A nanobody at a helical surface of UPF0122 protein GX060_08955

Target, from a Bacillota bacterium (possibly one domain of the protein): MEHFIRVYQLFSFYGQLLTEKQRLAVEWYFGHDLSLAEIASELGISRQAVHDLLKRAEQTLTAYEEKLGLAESYARRQEQLAKLDQLLKQLRDDEADPRWQQVFALLAELSK

Starting nanobody: EVQLVESGGGLVQAGGSLRLSCVASGITVSISFLAWYRQPPGNERDWVATIGPKGTVYADSVKGRFTVSRDNAKNTLYLQMNSLEPEDTATYYCWDLLLKIWGQGTLVTVSS

Folding the sequences together gives this model.
Amino acid sequence: MEHFIRVYQLFSFYGQLLTEKQRLAVEWYFGHDLSLAEIASELGISRQAVHDLLKRAEQTLTAYEEKLGLAESYARRQEQLAKLDQLLKQLRDDEADPRWQQVFALLAELSK
Amino acid sequence: EVQLVESGGGLVQAGGSLRLSCVASGITVSISFLAWYRQPPGNERDWVATIGPKGTVYADSVKGRFTVSRDNAKNTLYLQMNSLEPEDTATYYCWDLLLKIWGQGTLVTVSS
């Protein structure tokens, strides 16, 4: 389960760096729960070739994260924004000040 | 507002070299995750290379021939293209992986 989530998370960052066949296989397998046999039928290749394609895609995504660290950087940014949001809510004493709305609007935009 | 502006495209003979530039505004190139993509005539955009703060990755089709670099003082990303082939003919785009913002592109034509 955590492995499935991790591969699909990396795919959300790096999917456009994969070949078209790799992208389709990953999306169908991890995103739509298609079996290897179903994917093989859709791509016109063997079940073993689908398995090898998915394995290579996972290895490629992992290697890109090791070299680039985009998922780690994004996760760290999200943690920092969540902590900032919590601190600002704790410090807010005057809800009438319109600058508080601007602060929380910026935080929401940055967390997207 | 974030903007990416590509330049440096043109006509070059096979075997030649060309350097593309992507000038960024609204982001800091040294801490960003930026990529080069290309779109051959009548085809989809293909990934070329991605640079982040700690490393660079390349598509297999360009390894050894293309190099990504940046000039932090000019807030500019570069793509040095050597040993160009007619198959490298495409519109080249700069892209921010996190913000998912494209530049307008610059055309490279490699004649035989």

The site comprises the target's helical residues Gln16, Leu17, Tyr64, Lys67, Leu68, Leu70 and Ser73, together with Gly69 in a loop. The nanobody meets it with Phe33 from CDR1, Thr50, Lys54 and Val57 from CDR2, Leu97 and Leu98 from CDR3, and framework residues Tyr37 and Trp47. Numbering runs sequentially along each chain and follows no antibody scheme.

All structures and binding effects described here are computed, and none is measured. Each mutant carries substitutions in the nanobody and is compared with the template, the best design up to that point.

(1) The mutant p.Gly55Ser is a far poorer predicted binder. Gly55 in CDR2 only grazes the target's Lys67 and Leu68, and with serine there the complex cannot be modelled reliably. Glycine may allow a backbone turn or a close approach that even a small side chain disturbs.

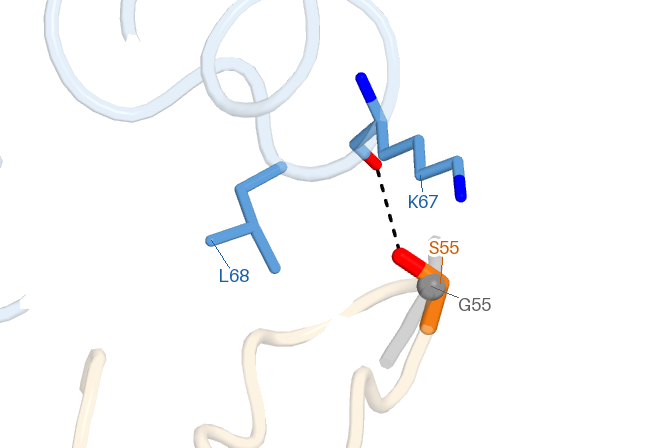
Close-up of p.Gly55Ser, with the old residue in gray, the new side chain in orange and the target's Lys67 and Leu68 in blue. Here and below, any dashes link polar atoms that lie close in one sampled model; the text goes by what most predictions agree on, which may be fewer bonds.

(2) For p.Ile51Val/p.Gly55Val, the predicted effect is strongly negative. Ile51 has only a glancing contact with the target's Leu68, and the mutant adopts no dependable binding orientation. Losing Gly55 again could be explanation enough, although the two substitutions are not separated.

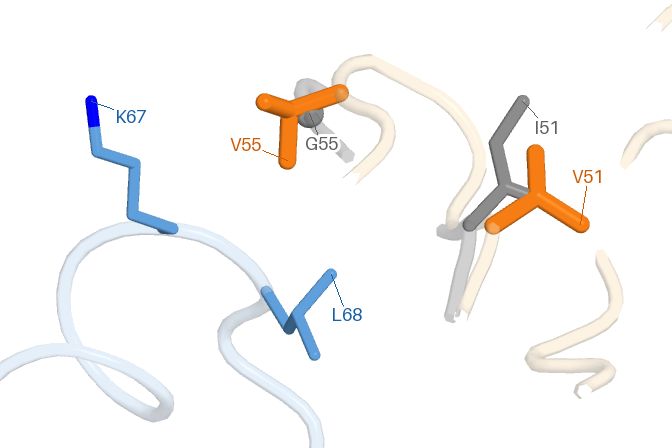
The substitutions p.Ile51Val/p.Gly55Val beside the target's Lys67 and Leu68.

(3) The pair p.Val57Ile/p.Leu98Glu outperforms the template in silico. Ile57, one carbon larger than valine, lies against the same target residues, Tyr64, Lys67 and Leu68. Glu98 preserves leucine's contact with the target's Leu70 and adds a salt bridge to its Arg77. Fuller packing and charge pairing are both plausible contributors, and neither can be credited alone. Both substitutions enter the template.

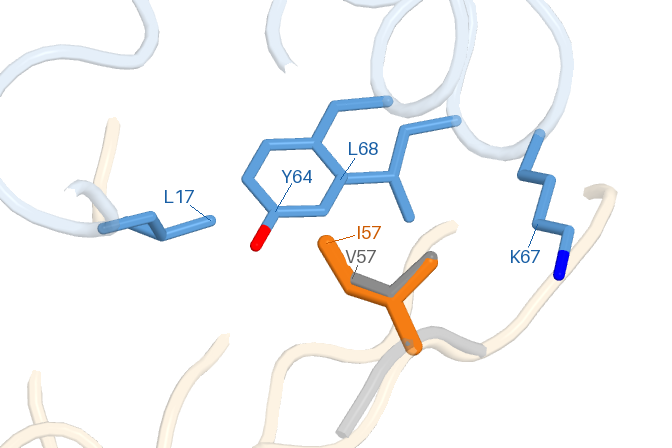
The substitution p.Val57Ile among the target's Leu17, Tyr64, Lys67 and Leu68.

(4) The substitution p.Leu97Arg is expected to hurt binding severely. Leu97 in CDR3 rests on the target's Leu70, whereas the arginine mutant has no credible placement. A likely reason is the cost of taking a charged group out of water and into a hydrophobic contact.

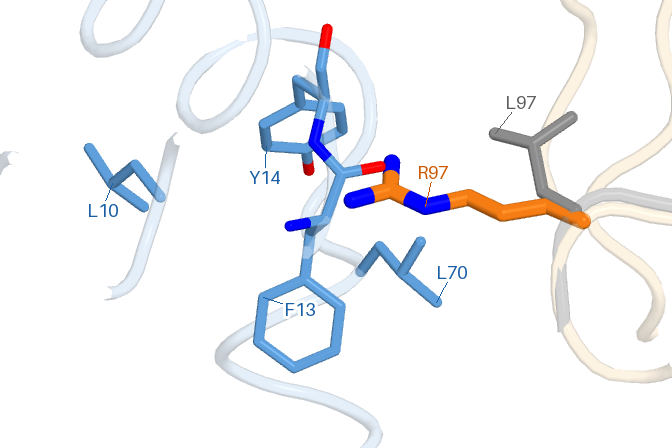
The p.Leu97Arg mutant laid onto the template's pose, with the target's Leu10, Phe13, Tyr14 and Leu70.

(5) With p.Phe33Ser/p.Ile57Val, the design underperforms in silico. Phe33 covers the target's Leu68, Gly69, Leu70 and Ser73, of which serine reaches only Leu70, while Val57 keeps isoleucine's partners. The nanobody's Glu98 loses touch with the target's Leu70, though its Lys54 gains a backbone hydrogen bond to Leu68 and packing on Gly69. Trimming two side chains together may leave the interface too loosely filled, but the share of each is unknown.

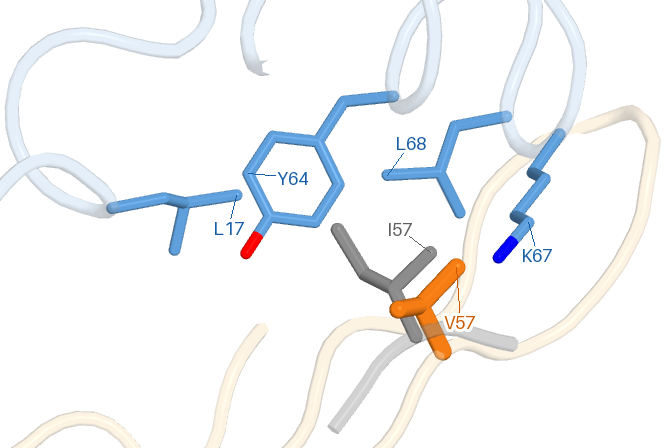
The substitution p.Ile57Val with the target's Leu17, Tyr64, Lys67 and Leu68.

(6) The predicted effect of p.Phe33Ile is strongly negative. The ring's contacts around the target's Leu70 give way to an uncertain complex. Isoleucine is also hydrophobic, so its shape, branched close to the backbone, may be the difficulty.

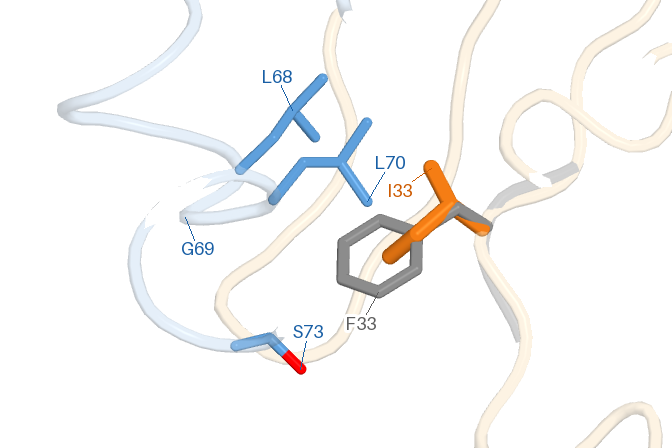
The substitution p.Phe33Ile facing the target's Leu68, Gly69, Leu70 and Ser73.

(7) The mutant p.Gly52Phe/p.Thr56Ala underperforms by a wide margin in silico. Gly52 skims the target's Leu68, and Thr56 its Lys67 and Leu68; after substitution no reliable arrangement emerges. A ring in place of glycine could crowd CDR2, though the loss of threonine may also matter.

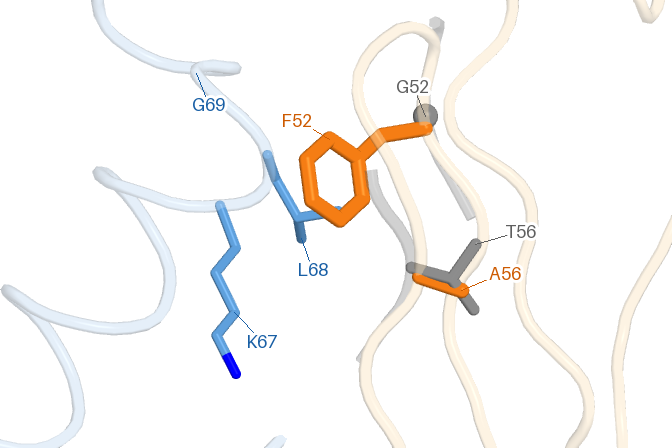
The p.Gly52Phe/p.Thr56Ala mutant laid onto the template's pose, near the target's Lys67, Leu68 and Gly69.

(8) Introducing p.Glu98Asp gives a poorer predicted binder. Aspartate still pairs with the target's Arg77 but, being one methylene shorter, no longer lies against its Leu70. The design falls behind even though an approach between like charges, nanobody Glu44 and target Glu20, disappears. This suggests that glutamate's length matters as well as its charge.

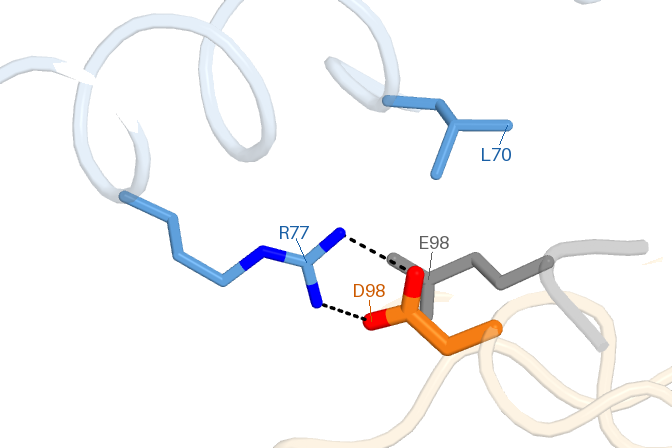
The substitution p.Glu98Asp with the target's Leu70 and Arg77.

(9) Together, p.Phe33Leu/p.Ile57Phe are expected to hurt greatly. Both original side chains bear on the target's Leu68, and the mutant cannot be positioned with confidence. Both positions remain hydrophobic, which points to a mismatch of size or shape at one or both.

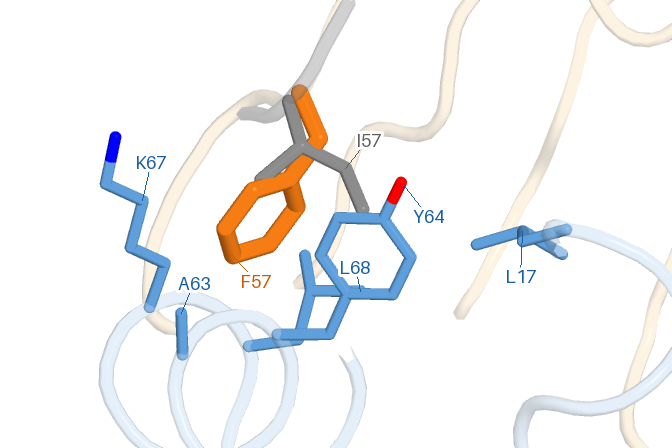
The substitution p.Ile57Phe laid onto the template's pose, with the target's Leu17, Ala63, Tyr64, Lys67 and Leu68.

(10) A much poorer predicted binder results from p.Gly55Trp. Glycine's light contact with the target's Lys67 and Leu68 is replaced by no trustworthy interface. Since small serine and bulky tryptophan fare alike, the position probably requires glycine's backbone freedom or its lack of a side chain.

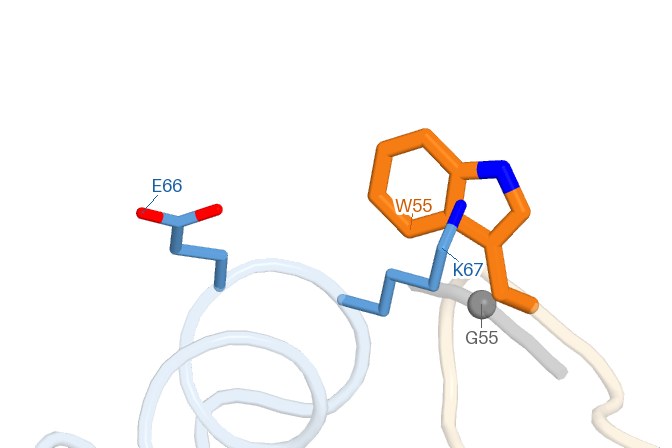
The substitution p.Gly55Trp beside the target's Glu66 and Lys67.

(11) For p.Thr56Gln/p.Ile57Lys, the predicted effect is large and negative. Thr56 is peripheral, whereas Ile57 sits on the target's Tyr64, Lys67 and Leu68, and the mutant's placement is unresolved. Lysine would bring a positive charge to a hydrophobic patch beside the target's own Lys67, a plausible penalty that cannot be separated from glutamine's effect.

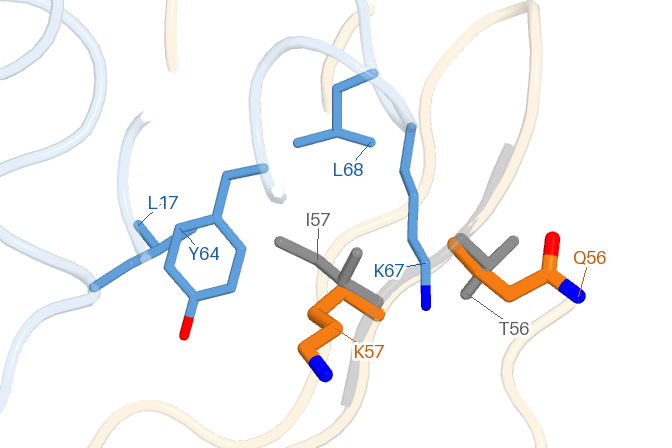
The p.Thr56Gln/p.Ile57Lys mutant laid onto the template's pose, with the target's Leu17, Tyr64, Lys67 and Leu68.

(12) The combination p.Phe33Met/p.Leu97Met badly underperforms in silico. Both original residues touch the target's Leu70, and with two methionines no convincing complex forms. Flexible chains may hold this patch less well, but the contacts do not show which substitution is responsible.

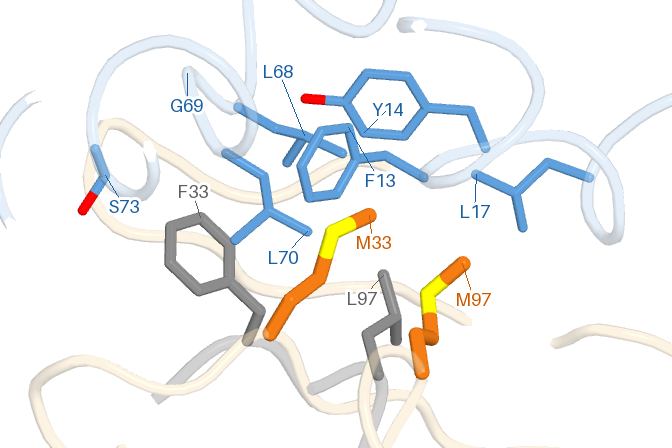
The substitutions p.Phe33Met/p.Leu97Met with the target's Phe13, Tyr14, Leu17, Leu68, Leu70 and Ser73.

(13) The predicted effect of p.Thr50Ser is roughly neutral. Thr50 presses on the target's Leu68, while serine, lacking the methyl group, only brushes Leu17 and Leu68. That packing apparently adds little while the side chain carries a hydroxyl. The template keeps threonine.

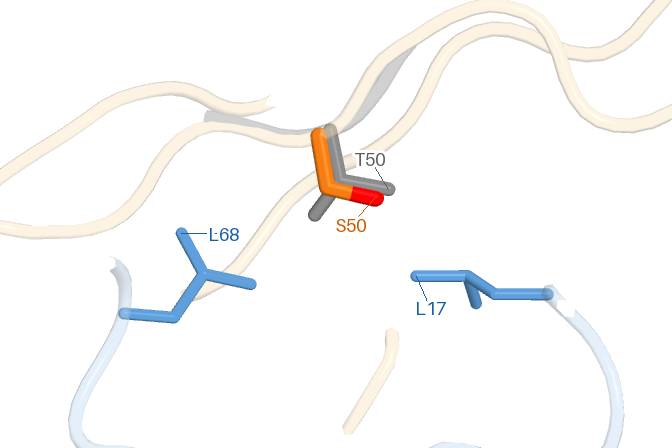
The substitution p.Thr50Ser near the target's Leu17 and Leu68.

(14) The mutant p.Phe33Glu is a far poorer predicted binder. Phenylalanine covers the target's Leu68, Gly69, Leu70 and Ser73, and with glutamate the binding orientation becomes indeterminate. That stretch offers no positive charge to compensate a buried carboxylate, which may account for the loss.

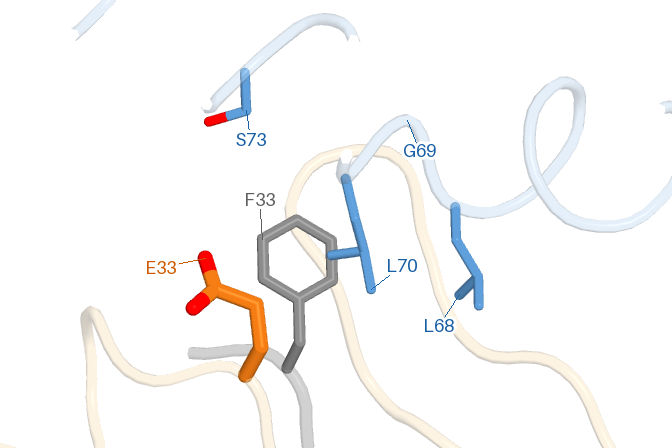
The substitution p.Phe33Glu opposite the target's Leu68, Gly69, Leu70 and Ser73.

(15) The substitution p.Thr50Val is expected to help. Valine exchanges threonine's hydroxyl for a methyl and contacts the target's Leu17 as well as Leu68. The nanobody's Trp47 also gains a hydrogen bond to the backbone of that Leu17. Taken with the neutral serine result, this suggests that the space between the leucines rewards a fully nonpolar side chain. Val50 joins the template.

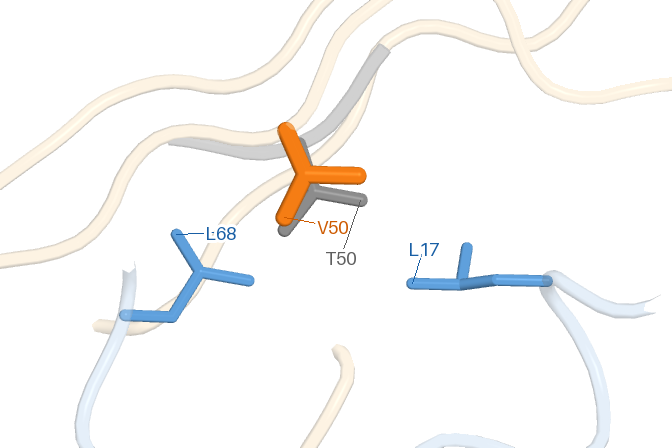
The substitution p.Thr50Val with the target's Leu17 and Leu68.

(16) With p.Pro53Arg, predicted binding is essentially unchanged. Pro53 has no consistent target contact, whereas Arg53 forms a backbone-to-backbone hydrogen bond with the target's Leu68. Nanobody Gly55 makes a similar bond to target Lys67, and nanobody Lys54 meets target Gly69. However, the nanobody's Phe33 and Trp47 lose their packing on the target's Leu68 and Tyr64, respectively. Gains and losses seem to cancel, and proline stays.

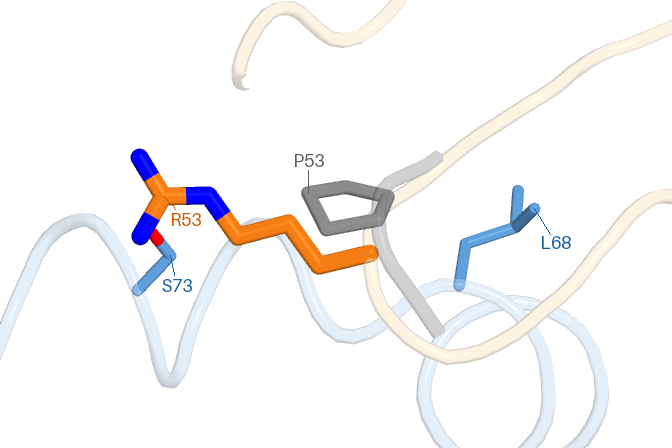
The substitution p.Pro53Arg near the target's Leu68 and Ser73.

(17) The predicted effect of p.Phe33Tyr/p.Ile57Pro is sharply negative. The original residues span the target's surface from Tyr64 to Ser73, and the mutant yields no secure model. Proline could distort the backbone at the end of CDR2, or tyrosine's hydroxyl could fit poorly; the pair leaves this open.

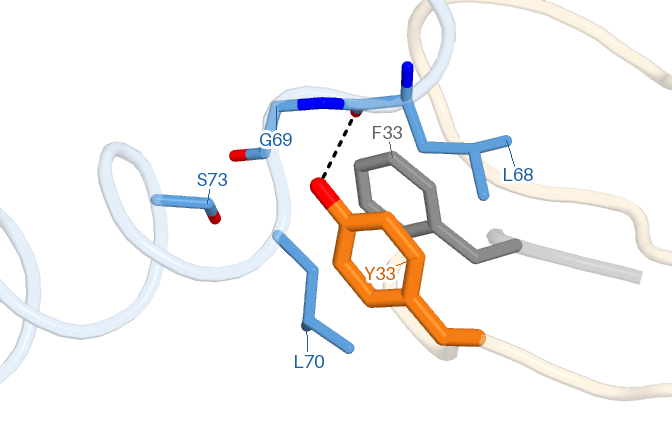
The substitution p.Phe33Tyr with the target's Leu68, Gly69, Leu70 and Ser73.

(18) On the template containing Val50, p.Phe33Ile underperforms in silico. This time the complex is defined, and isoleucine retains only Leu70 of the ring's target partners. Nanobody Lys54 gains contact with target Gly69, and nanobody Gly55 a backbone hydrogen bond to target Lys67, but these apparently do not compensate. The milder loss than in mutant 6 suggests that Val50 makes the interface more tolerant.

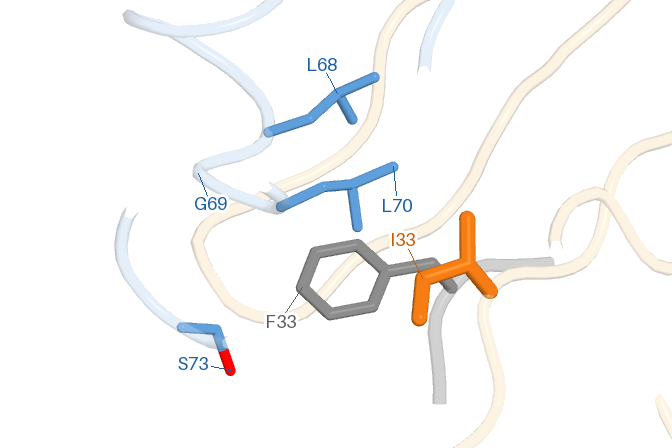
The substitution p.Phe33Ile beside the target's Leu68, Gly69, Leu70 and Ser73.

(19) On the same template, p.Phe33Ser is a better predicted binder. Serine, too, touches only the target's Leu70, but the nanobody's Pro53 now settles on the target's Gly69, Leu70 and Ser73, all formerly contacted by the ring. Nanobody Trp47 loses its hydrogen bond to target Leu17. A small residue plausibly lets proline move in where isoleucine does not. Mutant 5 also carries Ser33, but with Thr50 and Val57, so the benefit appears to depend on one or both of those positions. Ser33 is retained.

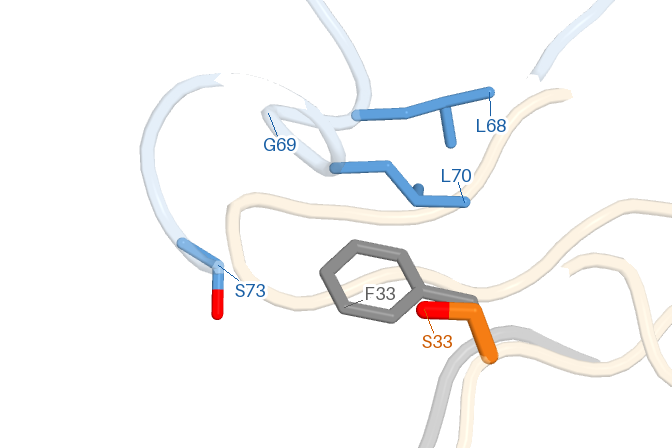
The substitution p.Phe33Ser with the target's Leu68, Gly69, Leu70 and Ser73.

The best design overall is p.Phe33Ser/p.Thr50Val/p.Val57Ile/p.Leu98Glu, a far better predicted binder than the starting nanobody, with a confidently modelled interface.

Final nanobody: EVQLVESGGGLVQAGGSLRLSCVASGITVSISSLAWYRQPPGNERDWVAVIGPKGTIYADSVKGRFTVSRDNAKNTLYLQMNSLEPEDTATYYCWDLELKIWGQGTLVTVSS

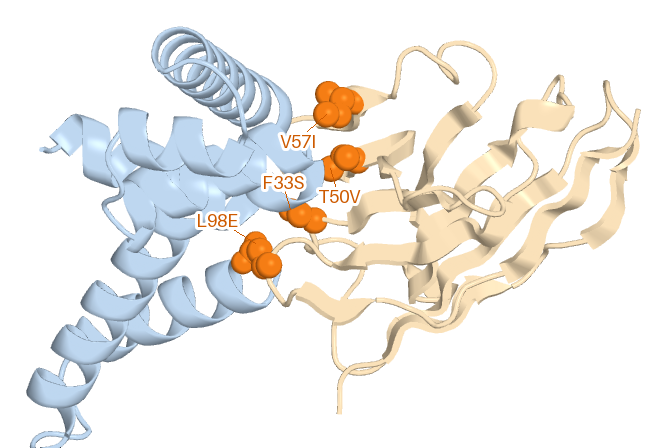
The whole final complex, with the target in pale blue, the nanobody in pale orange and the side chains that differ from the start as orange spheres.

For this target, the predictions favor closely fitted nonpolar side chains at the centre of the site. The nanobody's Val50 covers the target's Leu17 and Leu68, Ile57 its Tyr64, Lys67 and Leu68, Trp47 its Leu17 and Tyr64, and Leu97 its Tyr14 and Leu70. With Val50 and Ile57 present, a small serine is preferred at nanobody position 33, apparently letting Pro53 rest on the target around Leu70.

Polar contacts surround this centre. Nanobody position 98 favors glutamate over aspartate, and in the final model it pairs with the target's Arg77 while lying on Phe13. The nanobody's Lys54 pairs with the target's Glu72 and hydrogen-bonds to the backbone at Glu66 and Leu68. Its Tyr37 and Lys100 bond to the target backbone at Gln16 and Ser12, and its Trp95 and Trp102 lie against Gln16. These five nanobody positions are untested by substitution, as are Trp47 and Glu44, which remains near the target's like-charged Glu20.

The predictions argue against replacing the nanobody's Gly55, and against glutamate or isoleucine at position 33 and arginine at 97. On the weaker evidence of paired substitutions, they also discourage bulk at 52 and an aromatic ring, a positive charge or proline at 57.